Antibody mutants against an AsnC-like helix-turn-helix protein

The target is an AsnC-like helix-turn-helix protein from Hyphomicrobiales: MEFRYHPVRVRETREGTRFRIGRLTAIYSGDAEDVSHLVDRTYDYASPRELRWHLAERFAMPVAAVTLSGL

The starting antibody Fv, with each chain numbered sequentially, is: VH: QVQLVQSGAEVKKPGSSVKVSCKASGGTFSDANYSWVRQAPGQGLEYLGYIFAVFGITNYNEKFKGRVTITADKSTSTAYMELSSLRSEDTAVYYCARSEVGSRNPRGPFGVWGQGTMVTVSS VL: DVVMTQSPLSLPVTLGQPASISCRSSQSLDDEMGRRYLNWFQQRPGQSPRRLIYKVSRRSSGVPDRFSGSGSGTDFTLKISRVEAEDVGVYYCMQDLNGLATFGQGTKLEIK

The two are predicted to dock like this:
Amino acid sequence: MEFRYHPVRVRETREGTRFRIGRLTAIYSGDAEDVSHLVDRTYDYASPRELRWHLAERFAMPVAAVTLSGL
Amino acid sequence: QVQLVQSGAEVKKPGSSVKVSCKASGGTFSDANYSWVRQAPGQGLEYLGYIFAVFGITNYNEKFKGRVTITADKSTSTAYMELSSLRSEDTAVYYCARSEVGSRNPRGPFGVWGQGTMVTVSS
Amino acid sequence: DVVMTQSPLSLPVTLGQPASISCRSSQSLDDEMGRRYLNWFQQRPGQSPRRLIYKVSRRSSGVPDRFSGSGSGTDFTLKISRVEAEDVGVYYCMQDLNGLATFGQGTKLEIK
Repeated sequence: MEFRYHPVRVRETREGTRFRIGRLTAIYSGDAEDVSHLVDRTYDYASPRELRWHLAERFAMPVAAVTLSGL
Repeated sequence: QVQLVQSGAEVKKPGSSVKVSCKASGGTFSDANYSWVRQAPGQGLEYLGYIFAVFGITNYNEKFKGRVTITADKSTSTAYMELSSLRSEDTAVYYCARSEVGSRNPRGPFGVWGQGTMVTVSS
Repeated sequence: DVVMTQSPLSLPVTLGQPASISCRSSQSLDDEMGRRYLNWFQQRPGQSPRRLIYKVSRRSSGVPDRFSGSGSGTDFTLKISRVEAEDVGVYYCMQDLNGLATFGQGTKLEIK
């Protein structure tokens, strides 16, 4: 499953780039669905890797099945 | 206070199919996964699979692939499990369970269970 | 498949005494982010299962604090500090790593 995210509140910190999710879209079999309400948009992600693991847990799928694209 | 109400008991012959329903109330149907678990008389719990209600995406226990179909109808807030090519060892109580996805702090899997549906397969 | 093995399978306990149930998985239930995918369920006689514990040690809403969970990797424990009559039933551990669940065999708790 592919997820396309729009990062917001992007900040540079000593530990690296932080961001929150402004919009999240899931792509499956050519269909697109806004799933922004299914994640915590107040959470400060440390990396796209952390986001990928969060999505895998939330949607009960293997992390290898999660593909991310930043917008 | 989400509640899950399942369809009534069924008696089936070997080789036939059964379709069990699980109607959700009291929450947003699409914000959850709906899982199916069975329990043969005097036995433990066995997982069949789930449906990801947002897309209708399913994932099945390999043991049941080819015989189980899990579906969802958003318009009626109802999940379904159909098991085909029934055998006597498929005699069990079939449960649906809901795992919330769309919360700020998800409270883990299978937080709400249906009352169970007895399916008896006999000649 | 991840195999879940419980012990004991039968647990007679005197009312008011502690009880302990062990669960072992055939592989680690930790993910790379340190999350641990082990859950505990209770099934009272004639009832549907209910979740007691998720993520190893987090109690579900309405679960008394006499229930506690612990463990990591492949070894997990459910403890009941003081068994009450209402605790009679079968207890199951369950893993949900990668979304496909498997259950332990169950532990039948009885008051003797």

All structures and changes in binding described here are computed predictions, and none has been checked by experiment.

Mutant 1. With the starting design as the reference, what follows from changing light Arg35 to Phe in CDR-L1?

Result: The mutant is expected to be a stronger binder and becomes the reference. Arginine forms a salt bridge with target Glu57 and hydrogen bonds to target His54 and the Trp53 backbone. Phenylalanine gives these up and rests against His54 and Glu57. Light Lys55 already pairs with Glu57, so a ring covering this helix may be worth more than another positive charge.

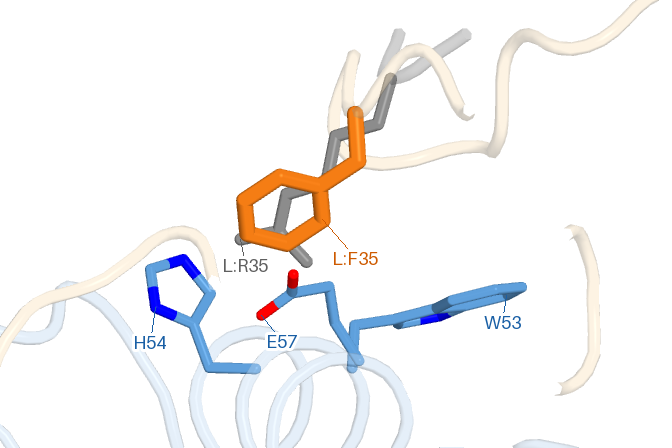
Light Arg35 to Phe beside target Trp53, His54 and Glu57, with the old side chain gray, the new one orange and target residues blue. These views use one predicted model apiece and draw its polar contacts as dashes; some don't hold up in repeat predictions, and the text doesn't count them.

Mutant 2. What is the effect of heavy Ile57 to Asn in CDR-H2?

Result: The predicted effect is positive, and the edit is kept. Both side chains lie against target Tyr28, and elsewhere heavy Arg104 loses its salt bridge to target Asp40. These contacts do not explain the gain.

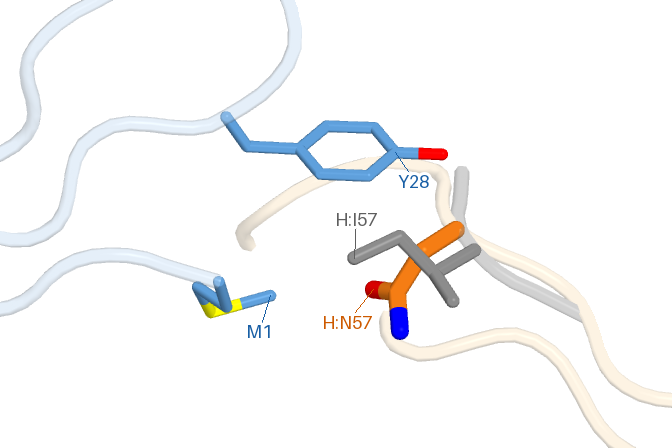
Heavy Ile57 to Asn, with target Met1 and Tyr28.

Mutant 3. How does heavy Phe52 to Val, also in CDR-H2, compare with the reference?

Result: It is a far poorer predicted binder, so Phe52 stays. The ring packs against target Phe59, which valine hardly reaches. Valine is hydrophobic too, but probably too short to fill the space, and new contacts elsewhere do not compensate.

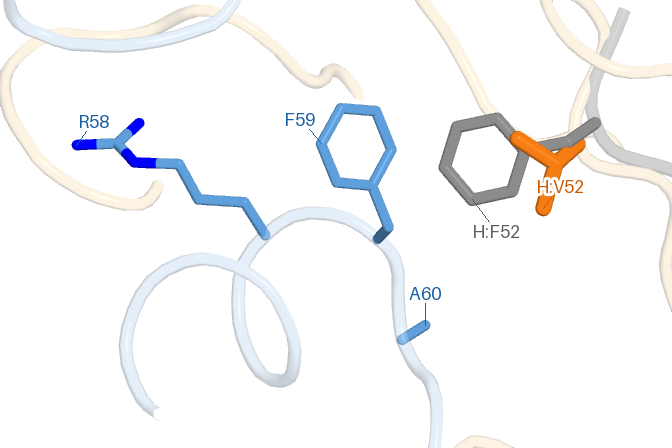
Heavy Phe52 to Val, with target Arg58, Phe59 and Ala60.

Mutant 4. What happens on changing heavy Asn57 to Trp?

Result: The edit is predicted to be advantageous and enters the reference. Asparagine touches only target Tyr28, whereas the broad indole also reaches target Met1, Met61 and Ala65. Covering this largely nonpolar patch plausibly accounts for the gain, though heavy Lys74 also picks up a salt bridge to target Glu33.

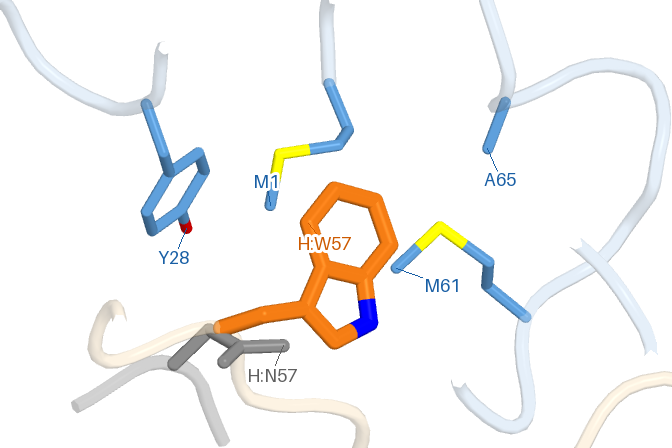
Heavy Asn57 to Trp, with target Met1, Tyr28, Met61 and Ala65.

Mutant 5. What does heavy Val54 to Leu do in the same loop?

Result: It is predicted to be tolerated, with no clear gain, and the reference is unchanged. Valine contacts target Val35, while the longer leucine meets target Glu33. Neighbouring heavy Phe55 trades target Phe59 and Met61 for Asp31 and Glu33, and the heavy Lys74 salt bridge disappears. The gains and losses appear to cancel.

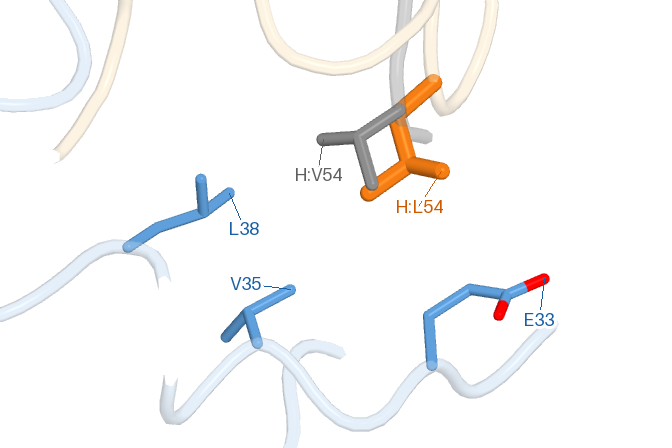
Heavy Val54 to Leu, with target Glu33, Val35 and Leu38.

Mutant 6. What comes of combining heavy Val54 to Leu, heavy Trp57 to Asn, heavy Ser103 to Pro and light Arg58 to Asn?

Result: The combination is a better predicted binder, and all four edits pass into the reference. In CDR-H3, heavy Ser103 shares a backbone hydrogen bond with target Asp40, while proline instead sits against target Leu38 and Val39. Heavy Leu54 again meets target Glu33, and heavy Asn57 retains only target Tyr28 from the tryptophan's patch. Light position 58, in CDR-L2, has no lasting target contact before or after.

Proline is a tempting explanation, since it adds nonpolar packing and may stiffen the loop, while Leu54 alone was neutral and Asn57 undoes a favourable edit. However, neither the proline nor the light edit is tested alone, so the credit belongs to the group.

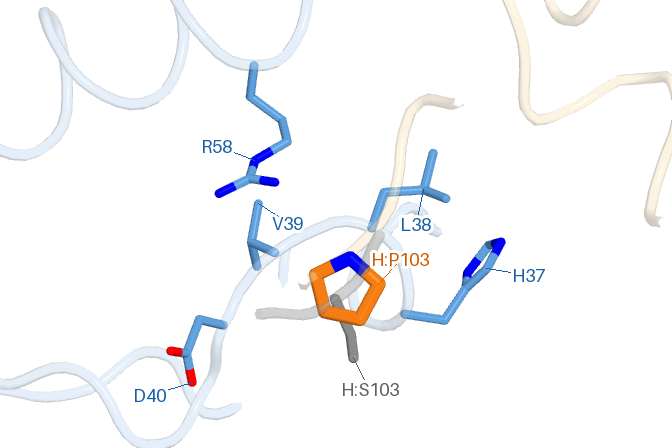
Heavy Ser103 to Pro, with target His37, Leu38, Val39, Asp40 and Arg58.

Mutant 7. How does the design respond to heavy Arg104 to Lys in CDR-H3?

Result: The edit is predicted to be harmless, but is not adopted. Arginine makes a backbone hydrogen bond with target Arg58, a residue that lysine only grazes. That bond seems to contribute little, at least while the positive charge is preserved.

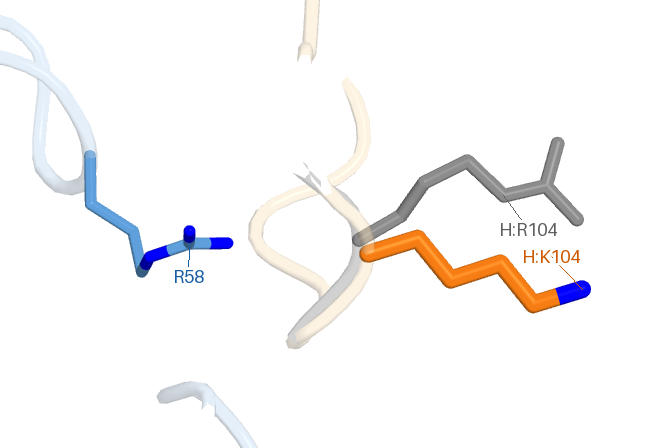
Heavy Arg104 to Lys, with target Arg58.

Mutant 8. What is the outcome of light Glu32 to Arg in CDR-L1?

Result: The predicted effect is neutral, and the reference keeps Glu32. A salt bridge with target Arg49 gives way to neighbouring positive charges, which would ordinarily be unfavourable. Both side chains pack against target Trp53, however, suggesting that this contact matters more here than charge.

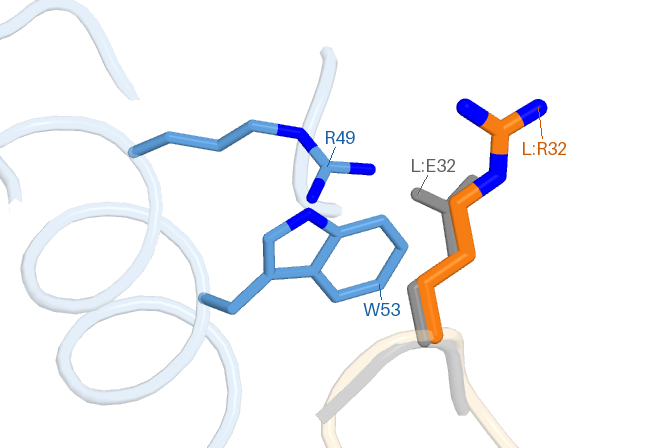
Light Glu32 to Arg, with target Arg49 and Trp53.

Mutant 9. In CDR-L3, what follows from light Asn98 to Ile?

Result: The mutant is expected to be a weaker binder and is set aside. Asparagine rests on target Pro62, whereas isoleucine finds no stable partner. Its branched shape may fit poorly beside this target loop, leaving its greater hydrophobicity unused.

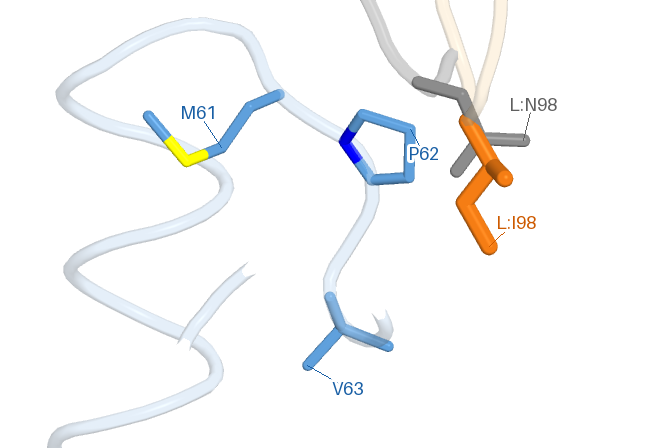
Light Asn98 to Ile, with target Met61, Pro62 and Val63.

Mutant 10. What does heavy Phe52 to Tyr do?

Result: It is predicted to be severely damaging and is rejected. Tyrosine still meets target Phe59 but loses target Met1, and the antibody shifts on the target. Heavy Asp31 leaves target His37 and Leu38 for a salt bridge with target Arg58. The added hydroxyl probably cannot be accommodated in this nonpolar spot. Together with the valine mutant, this suggests a site closely matched to phenylalanine.

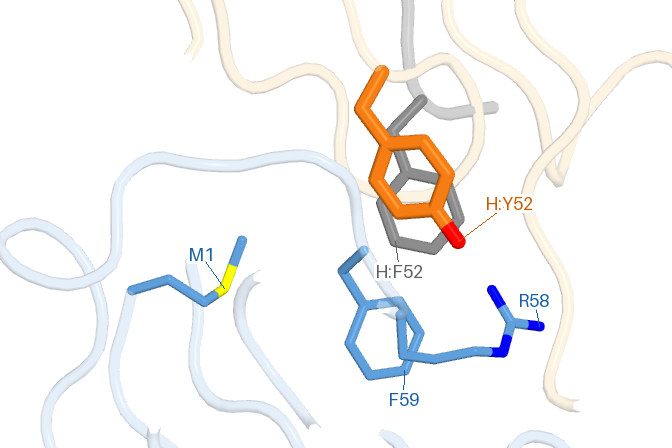
Heavy Phe52 to Tyr, with target Met1, Arg58 and Phe59.

Mutant 11. What is the joint effect of heavy Val101 to Phe, heavy Pro103 to Gln, light Asp31 to Leu and light Lys55 to Arg?

Result: The predicted effect is strongly negative, and none of the edits is kept. Heavy Val101 nestles among target Leu38, Arg58 and Phe59, while phenylalanine contacts Arg58 and Ala60. Heavy Gln103 exchanges the proline's packing on target Leu38 and Val39 for a hydrogen bond to the His37 backbone. Light Leu31 stays on target Trp53, and light Arg55 preserves the salt bridge to target Glu57 but not the packing. Losing the CDR-H3 contacts around Leu38 is a plausible cause, though no single edit can be blamed.

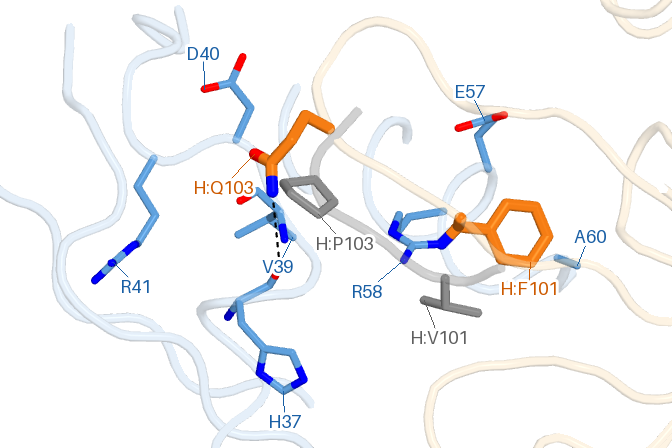
Heavy Pro103 to Gln and Val101 to Phe, with target His37, Val39, Asp40, Arg41, Glu57, Arg58 and Ala60.

Mutant 12. How does light Phe35 to Asp fare?

Result: It is a poorer predicted binder, so Phe35 remains. The ring covers target His54 and Glu57, while aspartate merely brushes Glu57 and brings a like charge near it. The preference for phenylalanine over both arginine and aspartate suggests that this position rewards aromatic packing more than either charge.

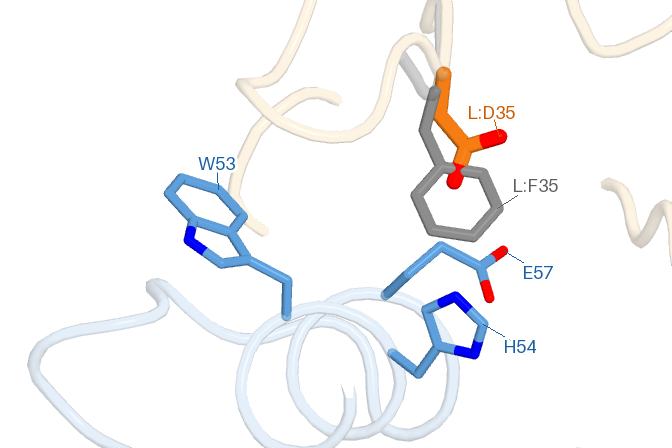
Light Phe35 to Asp, with target Trp53, His54 and Glu57.

Mutant 13. What happens with light Tyr37 to Ala in CDR-L1?

Result: The edit is predicted to be harmful and is dropped. Tyrosine leans on target Glu57, beyond the reach of alanine, and light Lys55 also stops packing against that glutamate. The ring may both contact the target and help position the lysine.

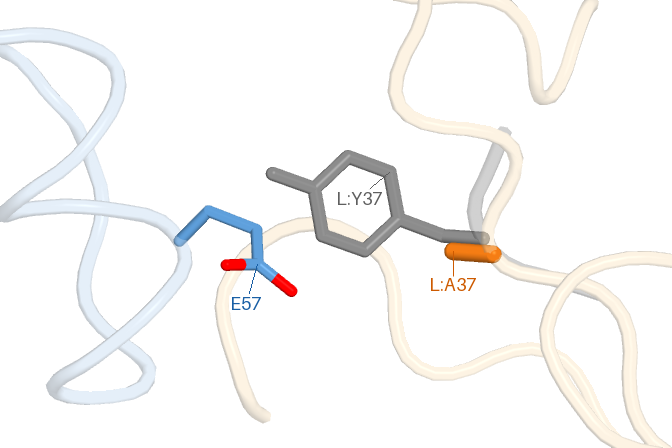
Light Tyr37 to Ala, with target Glu57.

Mutant 14. What is the effect of heavy Arg107 to Ser in CDR-H3?

Result: It is predicted to be tolerated, and the reference stands. Arginine forms a salt bridge with target Glu57, packs against target Arg58 and hydrogen bonds to the backbone of both. Serine makes only hydrogen bonds with Glu57, which apparently suffice. A well-connected residue can still be replaceable.

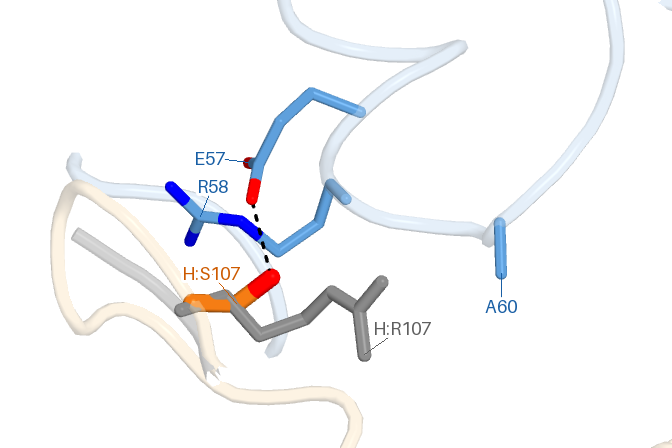
Heavy Arg107 to Ser, with target Glu57, Arg58 and Ala60.

Mutant 15. In CDR-H1, what comes of heavy Asp31 to Val?

Result: The mutant is expected to be a much weaker binder, and Asp31 is retained. Both side chains touch target Leu38, but valine cannot reproduce the aspartate's hydrogen bond to target His37. With no other contact changing, the loss of this polar pairing is the likeliest cause.

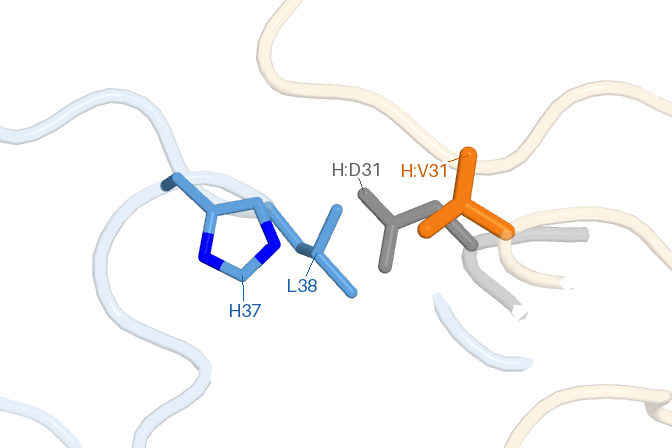
Heavy Asp31 to Val, with target His37 and Leu38.

The best design overall is mutant 6, a far better predicted binder than the start, with a confidently modelled interface. It carries heavy Val54 to Leu, Ile57 to Asn and Ser103 to Pro, together with light Arg35 to Phe and Arg58 to Asn.

Its sequence is: VH: QVQLVQSGAEVKKPGSSVKVSCKASGGTFSDANYSWVRQAPGQGLEYLGYIFALFGNTNYNEKFKGRVTITADKSTSTAYMELSSLRSEDTAVYYCARSEVGPRNPRGPFGVWGQGTMVTVSS VL: DVVMTQSPLSLPVTLGQPASISCRSSQSLDDEMGFRYLNWFQQRPGQSPRRLIYKVSNRSSGVPDRFSGSGSGTDFTLKISRVEAEDVGVYYCMQDLNGLATFGQGTKLEIK

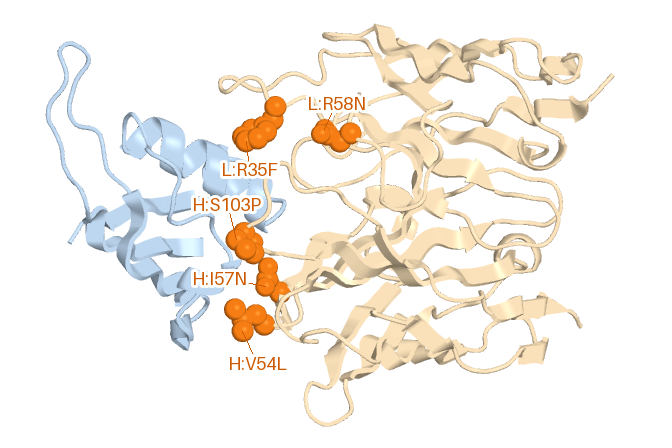
The whole final complex, with the target pale blue, the binder pale orange and side chains that differ from the start as orange spheres.

For this target, the predictions favour phenylalanine at heavy 52 against target Met1 and Phe59, and aspartate at heavy 31 to hydrogen bond with target His37. They also favour aromatic rings at light 35 and 37 over the target helix bearing His54 and Glu57, and asparagine at light 98 beside target Pro62. Compact nonpolar residues at heavy 101 and 103 appear to suit the surface around target Leu38, although that evidence comes from combined edits. At heavy 57, single edits favour tryptophan over asparagine and asparagine over isoleucine, even though the best combination has asparagine.

Heavy 54, 104 and 107 and light 32 accept the substitutions tried. The predictions argue against shrinking heavy Phe52 or giving it a hydroxyl, putting branched hydrophobic residues at heavy 31 or light 98, placing a charge at light 35, and removing the ring at light 37.